User: The target is the ATP-dependent Clp protease adapter protein ClpS from a Spirochaetaceae bacterium: MDNQFSTNSDVIFETNIQEPKKYQVVLLNDDYTTKEFVVEILTNIFYIDISEAVILMEKVHSKGQAVVGVYPYDIANTKATLAIQLARKNGFPLQCQLQEE

The starting nanobody, numbered sequentially along its chain: QVQLQESGGGLVQAGGSLRLSCAASGRTNRVLTTGWFRQAPGTEREFVAAIDWVFGNTYYADSVKGRFTISIDKAKNTVYLQMNSLKPEDTAVYYCAASRSFRAPEGPTYWGQGTQVTVSS

Here is the predicted structure of the unmutated complex.
Amino acid sequence: MDNQFSTNSDVIFETNIQEPKKYQVVLLNDDYTTKEFVVEILTNIFYIDISEAVILMEKVHSKGQAVVGVYPYDIANTKATLAIQLARKNGFPLQCQLQEE
Amino acid sequence: QVQLQESGGGLVQAGGSLRLSCAASGRTNRVLTTGWFRQAPGTEREFVAAIDWVFGNTYYADSVKGRFTISIDKAKNTVYLQMNSLKPEDTAVYYCAASRSFRAPEGPTYWGQGTQVTVSS
Repeated sequence: MDNQFSTNSDVIFETNIQEPKKYQVVLLNDDYTTKEFVVEILTNIFYIDISEAVILMEKVHSKGQAVVGVYPYDIANTKATLAIQLARKNGFPLQCQLQEE
Repeated sequence: QVQLQESGGGLVQAGGSLRLSCAASGRTNRVLTTGWFRQAPGTEREFVAAIDWVFGNTYYADSVKGRFTISIDKAKNTVYLQMNSLKPEDTAVYYCAASRSFRAPEGPTYWGQGTQVTVSS
């Protein structure tokens, strides 16, 4: 009489026990990154509509920083990295940070 | 997807005027610039004019400065190219183009079907 052990199905019945921690992507003001480039970043990387992107760009300028998105870590890190990489490619010192929510 | 529809092309005598229109539809909420390119037979497509939807900056090729004016009607999602003092060398198919970049030649670009402009002597 053969015995066979398997692990299955319990994973199938697991539900979402806890949502992943979320991280804020924070864009920082500087004296060299242009307003056009900031709007471009917000629309192309963060998928923010133009009117909202202008408001956020003005907030970064007037308040020194603004939260531009909230995502699970992997997505937040990818978007922040893309923003920094595109900035450096265009000669801008733009800084972008993650904060745990 | 963004769809662009040009209109306003036609035949005109040298020294005359035409106004081209480019109506945009679809997912236009992240289009940053819209402009015009033109192509005459046997030539490369060349930049004519562009305007940004955000700050209203305008850009013109040297060959059209002072004669052409680009403008926007945000309510109609439409860009206009007013072409004055037309010359035979302005004869071309004019294409509307839209981009998600302020660096129009380098960014993603959507194109219209084109409208013929013919300037006779």

All structures and binding effects discussed here come from prediction, not measurement.

What does isoleucine in place of the binder's Arg100 do in the first trial?

Expert: It ranks far lower than the starting design, with no reliable binding pose. Arg100, in CDR3, hydrogen-bonds to the target's Asn44 through its backbone, so the contacts alone don't explain the loss. A beta-branched side chain may disturb the loop's shape.

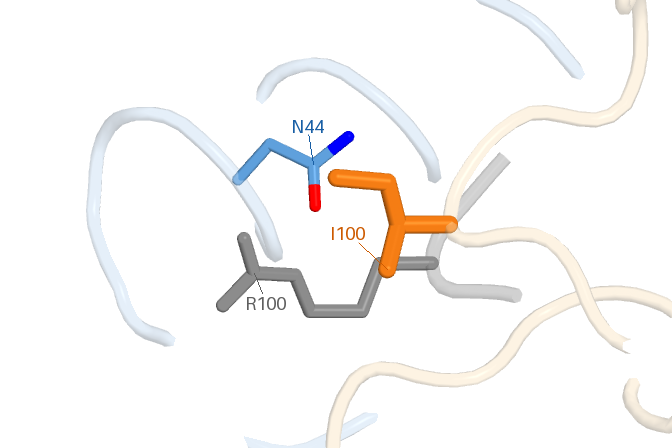
Isoleucine replaces Arg100 near Asn44, with the old side chain gray, the new one orange and target residues blue. Only one of the repeated predictions is pictured each time, with dashes for its possible hydrogen bonds; only those that persist from model to model count as bonds in the text.

User: What about threonine in place of both Val54 and Arg100 in the binder?

Expert: The pair underperforms badly in silico. The binder's Val54, in CDR2, rests against the target's Ile50, a hydrophobic contact that polar threonine may suit less well. With position 100 also changed and no dependable pose, neither edit can be singled out.

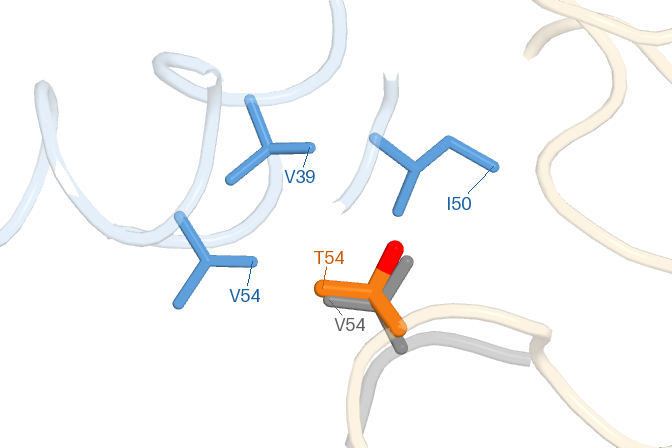
Threonine replaces the binder's Val54 near the target's Val39, Ile50 and Val54.

User: And valine in place of Leu32, with serine in place of Phe55?

Expert: These edits are predicted to destabilize the complex severely, leaving its arrangement uncertain. Leu32 in CDR1 lies against the target's Glu40 and Ile50, while Phe55 in CDR2 covers its helical residues Lys35, Glu36, Val39 and Met57. Both replacements are smaller and probably bury less surface.

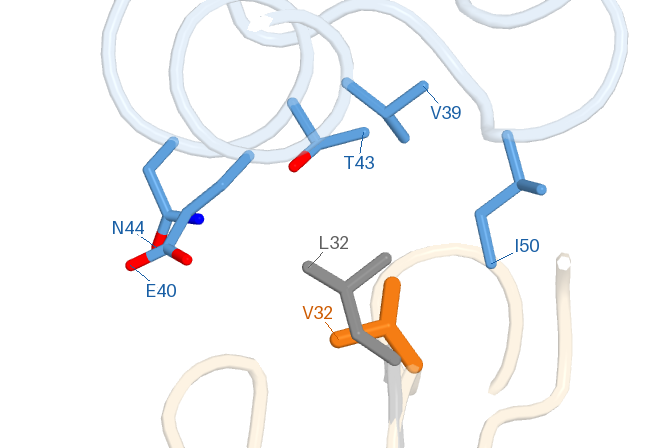
Valine replaces Leu32 near the target's Glu40 and Ile50.

User: How does the binder fare with asparagine in place of Arg30, leucine in place of Val54 and aspartate in place of Phe55?

Expert: It ranks far lower and has no convincing pose. Arg30 in CDR1 leans on the target's Thr43 and Tyr47, hydrogen-bonds to the Tyr47 backbone and forms a salt bridge with Asp49. Asparagine lacks that reach and charge, leucine adds bulk by the target's Ile50, and aspartate could repel its Glu36. Any of these may contribute.

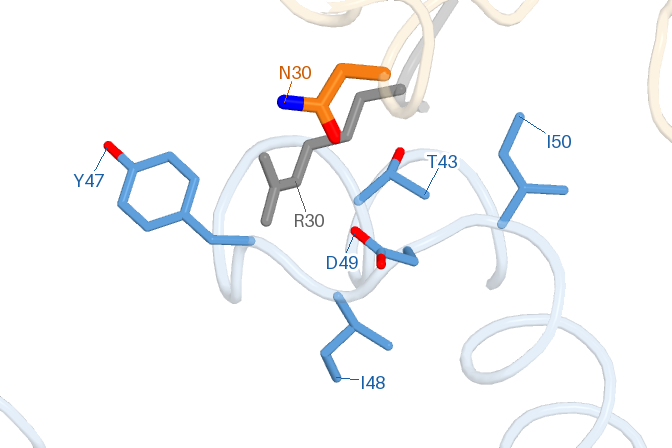
Asparagine replaces Arg30 near the target's Thr43, Tyr47 and Asp49.

User: Suppose histidine goes in place of both Phe55 and Phe102, with asparagine in place of Arg103?

Expert: That design falls far down the ranking, and its placement is unresolved. Phe102 in CDR3 sits on the target's Glu36, Val39 and Glu40, and Arg103 forms a salt bridge with Glu40. Two hydrophobic rings become smaller and more polar while a complementary charge disappears, so several causes are plausible.

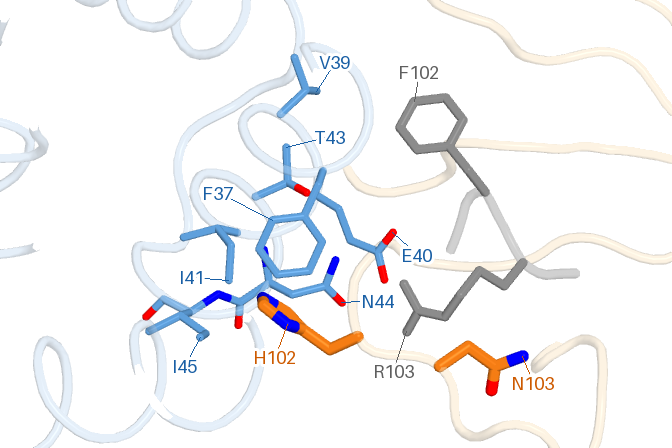
Histidine and asparagine replace Phe102 and Arg103 near the target's Val39, Glu40 and Asn44.

User: What happens with phenylalanine in place of Leu32, aspartate in place of Ser101 and tryptophan in place of Phe102?

Expert: The prediction is a large destabilization, without a trustworthy pose. All three original residues meet the target's Glu40, Ser101 through a hydrogen bond. Aspartate would bring like charges together there, and the two bulkier side chains may crowd the helix.

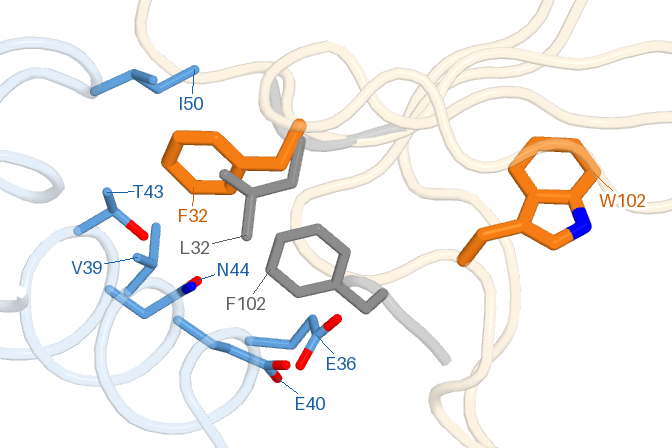
Phenylalanine and tryptophan replace Leu32 and Phe102 near the target's Val39, Glu40 and Ile50.

User: And histidine in place of Phe55 on its own?

Expert: Even alone, it underperforms drastically in silico and the pose becomes unreliable. A ring at this position is evidently not enough. The target's Val39 and Met57, with the aliphatic parts of Lys35 and Glu36, seem to need a larger, more hydrophobic partner.

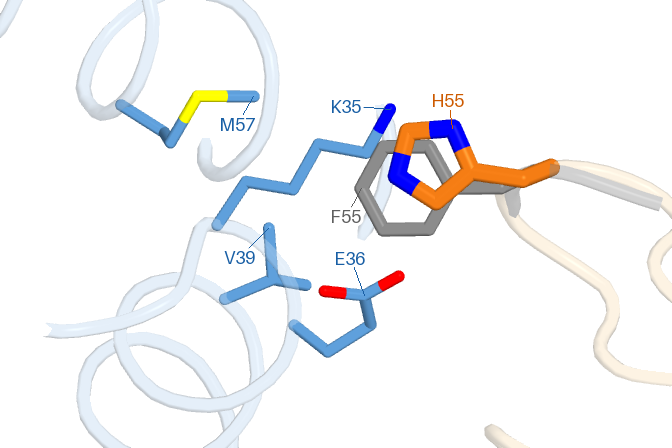
Histidine replaces Phe55 near the target's Lys35, Glu36, Val39 and Met57.

User: What comes of glutamate in place of Leu32, methionine in place of Arg100 and tryptophan in place of Phe102?

Expert: The variant ranks far lower, with no settled pose. Glutamate puts a negative charge where leucine touches the target's Glu40 and Ile50, an unpromising match for both. The two CDR3 edits, along the target's Glu36-to-Asn44 stretch, could also be responsible.

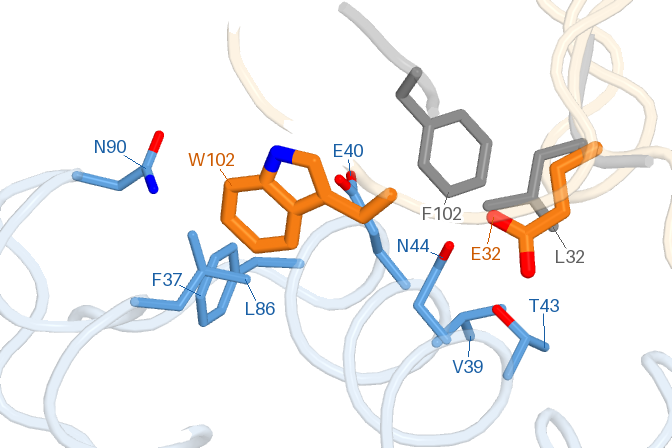
Tryptophan and glutamate replace Phe102 and Leu32 near the target's Val39, Glu40 and Thr43.

User: How about tryptophan in place of Arg30, valine in place of Phe55 and tyrosine in place of Phe102?

Expert: This set underperforms heavily in silico and yields no credible pose, so the starting design remains the best design so far. Tryptophan cannot form a salt bridge with the target's Asp49, valine offers less surface to its Met57, and tyrosine adds a hydroxyl to the ring beside its Val39. Their separate costs are unknown.

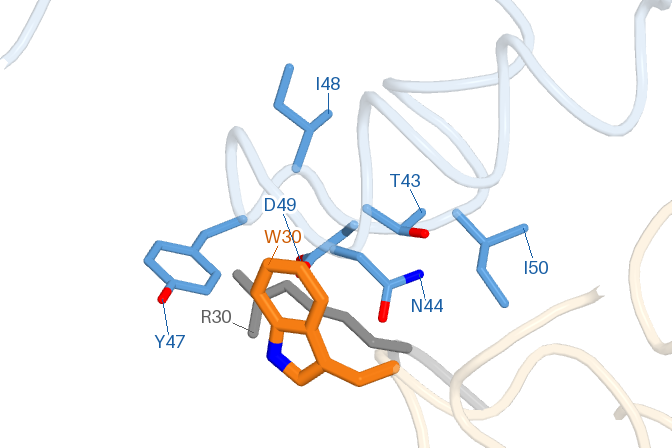
Tryptophan replaces Arg30 near the target's Thr43, Tyr47 and Asp49.

User: What about isoleucine in place of both Val31 and Leu32, with tryptophan in place of Phe55?

Expert: This outperforms the starting design in silico and becomes the best design so far. Ile31 only grazes the target's Ile50, as valine does, and Ile32 keeps the contacts with Glu40 and Ile50. Trp55 covers the same four target residues as phenylalanine, although Arg30 loses its hydrogen bond to the Tyr47 backbone. A broader hydrophobic ring may fill the patch better, but the gain belongs to the three edits together.

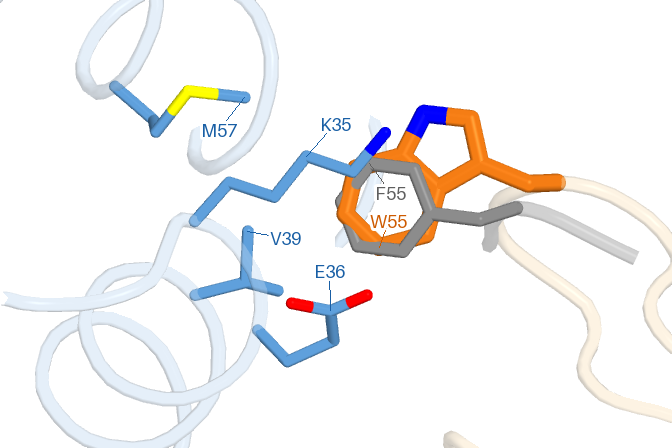
Tryptophan replaces Phe55 near the target's Lys35, Glu36, Val39 and Met57.

User: Building on that, what do serine in place of Thr33 and leucine in place of Ser99 do?

Expert: They are predicted to destabilize the complex greatly, and no clear pose emerges. Neither Thr33 in CDR1 nor Ser99 in CDR3 touches the target consistently, so contacts offer no explanation. These residues may help support the binding loops.

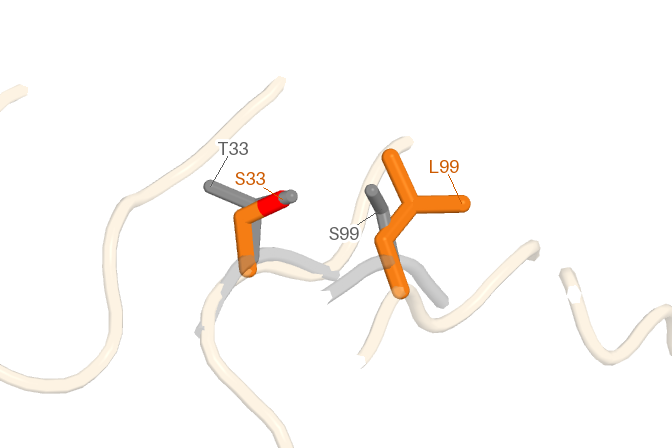
Leucine and serine replace the binder's Ser99 and Thr33, with no target residue close enough to show.

User: And arginine in place of Asn29, with tyrosine in place of Thr109?

Expert: The pair ranks higher, and both edits carry forward. In CDR1, Arg29 trades asparagine's hydrogen bond to the target's Asp49 for a salt bridge, while still resting against it and keeping a backbone-to-backbone hydrogen bond with Ile50. Arg30 also picks up a salt bridge to Asp49 and regains its bond to the Tyr47 backbone. Charge pairing with this target loop is a likely reason, though Tyr109 in CDR3, which like threonine makes no lasting contact, may help indirectly.

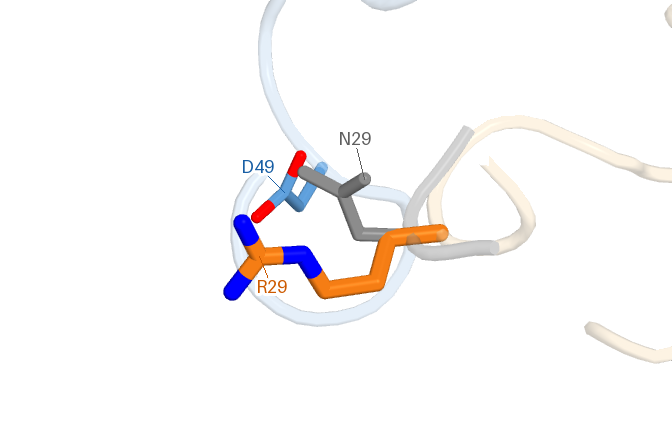
Arginine replaces Asn29 beside the target's Asp49.

User: What does alanine in place of Gly107 do?

Expert: It is predicted to stabilize the complex and joins the best design so far. Neither residue at this CDR3 position makes steady contact with the target, so the interface doesn't account for the gain. Alanine allows fewer backbone conformations than glycine and may steady the loop.

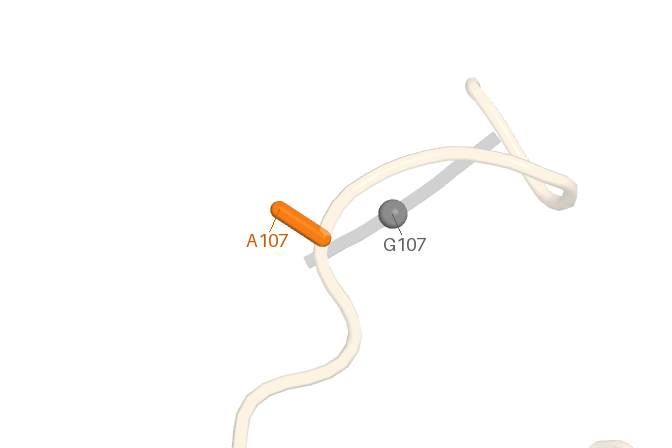
Alanine replaces the binder's Gly107, with no target residue close enough to show.

User: How does glycine in place of both Ser101 and Glu106 turn out?

Expert: It ranks far below the best design so far, with no dependable pose. Glycine removes the hydroxyl with which Ser101 can hydrogen-bond to the target's Glu40. Glu106 has no regular target partner, but two new glycines could also loosen CDR3.

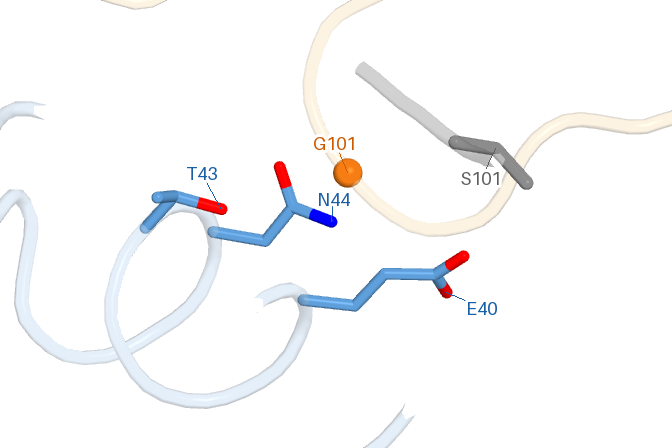
Glycine replaces Ser101 near the target's Glu40, Thr43 and Asn44.

User: What about serine in place of Thr33, leucine in place of Pro105 and glycine in place of Glu106?

Expert: This underperforms in silico, though a pose survives. None of these positions holds a target contact before or after, so the cause is unclear, perhaps a more flexible CDR3. Since Ser33 and Gly106 are compatible with a pose here, Leu99 and Gly101 become the likelier causes of those earlier large drops.

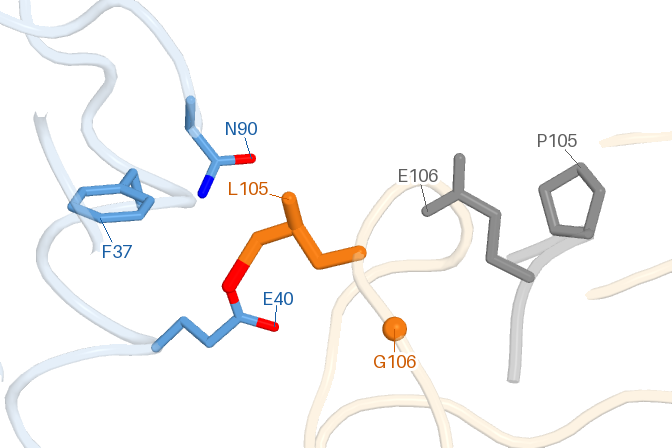
Leucine and glycine replace Pro105 and Glu106, shown with the target's Phe37, Glu40 and Asn90.

User: And aspartate in place of Arg29, with histidine in place of Arg100?

Expert: The design ranks lower. Asp29 still touches the target's Asp49 and keeps the backbone bond to Ile50, but the salt bridge gives way to neighboring negative charges, a plausible cause. His100 preserves the backbone hydrogen bond to the target's Asn44, so that bond doesn't require arginine. Trp55 recovers a contact with the target's Val39 that has lapsed in the best design so far, without offsetting the loss.

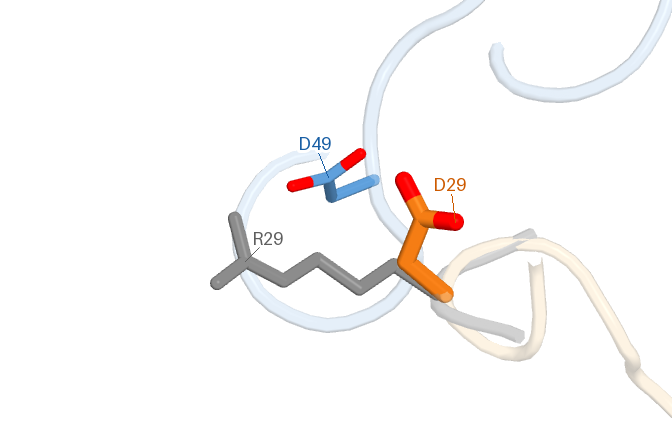
Aspartate replaces Arg29 beside the target's Asp49.

User: What follows from lysine in place of Arg30, valine in place of Ile31 and tyrosine in place of Phe102?

Expert: A large destabilization is predicted, and the pose is in doubt. By now Arg30 lies along the target's Thr43, Tyr47 and Ile48, where lysine would keep the charge but lack the flat guanidinium group. Ile31 just brushes the target's Ile50. Phe102 covers its Glu36, Val39 and Glu40, with a backbone hydrogen bond to Glu40. Both designs with Tyr102 drop sharply, hinting that the hydroxyl fits poorly, but neither isolates it.

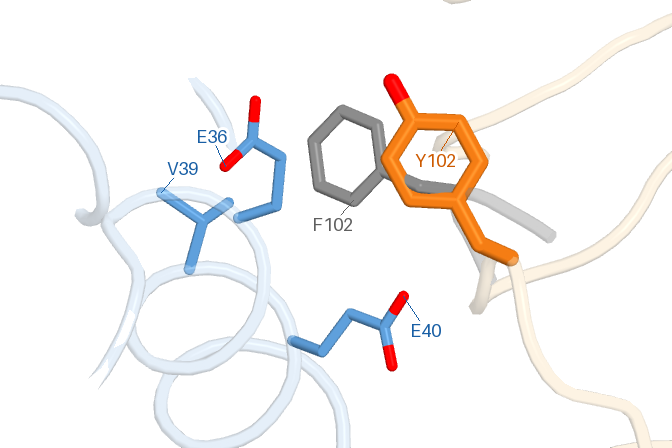
Tyrosine replaces Phe102 near the target's Glu36, Val39 and Glu40.

User: And glycine in place of both Ser101 and Ala104?

Expert: These edits underperform by a wide margin in silico, leaving no reliable pose. Ala104 in CDR3 has no persistent target contact, whereas Ser101 hydrogen-bonds to the target's Glu40. A second sharp drop with Gly101 suggests the serine matters, although both trials add another glycine to the loop.

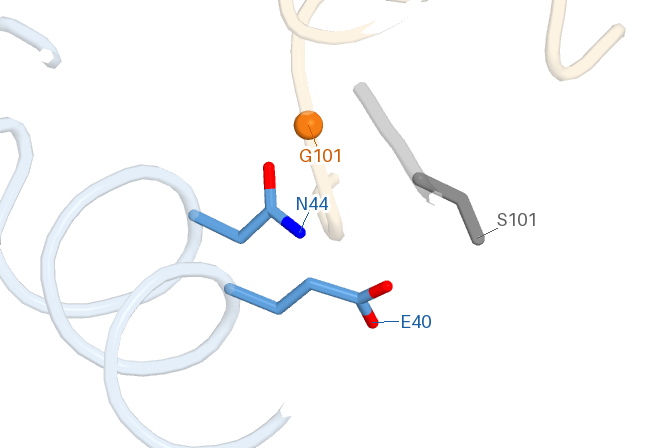
Glycine replaces Ser101 near the target's Glu40 and Asn44.

User: Which design is best overall, and what does this target want from a binder?

Expert: The best carries Arg29, Ile31, Ile32, Trp55, Ala107 and Tyr109. It ranks far higher than the starting design, with moderate confidence in its predicted interface: QVQLQESGGGLVQAGGSLRLSCAASGRTRRIITTGWFRQAPGTEREFVAAIDWVWGNTYYADSVKGRFTISIDKAKNTVYLQMNSLKPEDTAVYYCAASRSFRAPEAPYYWGQGTQVTVSS

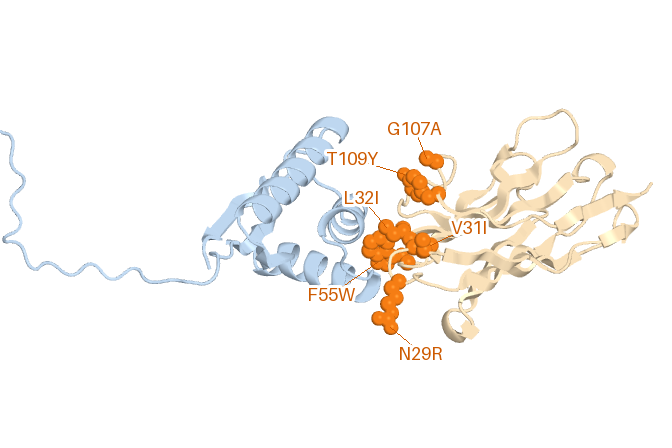
The final complex shows the target in pale blue, the binder in pale orange and the changed side chains as orange spheres.

The predictions favor a large hydrophobic ring at binder position 55, with tryptophan against the target's Lys35, Glu36 and Met57, and phenylalanine at 102 over its Glu36, Val39 and Glu40. Around that same Glu40, they favor an aliphatic residue at binder position 32 and a hydrogen-bonding serine at 101. The binder's Val54 supplies a small hydrophobic partner for the target's Ile50.

At the target's loop, they favor arginine at binder position 29 to pair with Asp49, and at 30 to lie along Thr43, Tyr47 and Ile48. Backbone hydrogen bonds from binder positions 29, 100 and 102 reach the target's Ile50, Asn44 and Glu40, respectively, and alanine is preferred to glycine at 107, away from the interface.

Single edits argue against histidine at binder position 55 and isoleucine at 100. Combined edits suggest, less firmly, avoiding negative charge facing the target's Glu36, Glu40 or Asp49, small residues at 55, other rings at 102 and extra glycines in CDR3.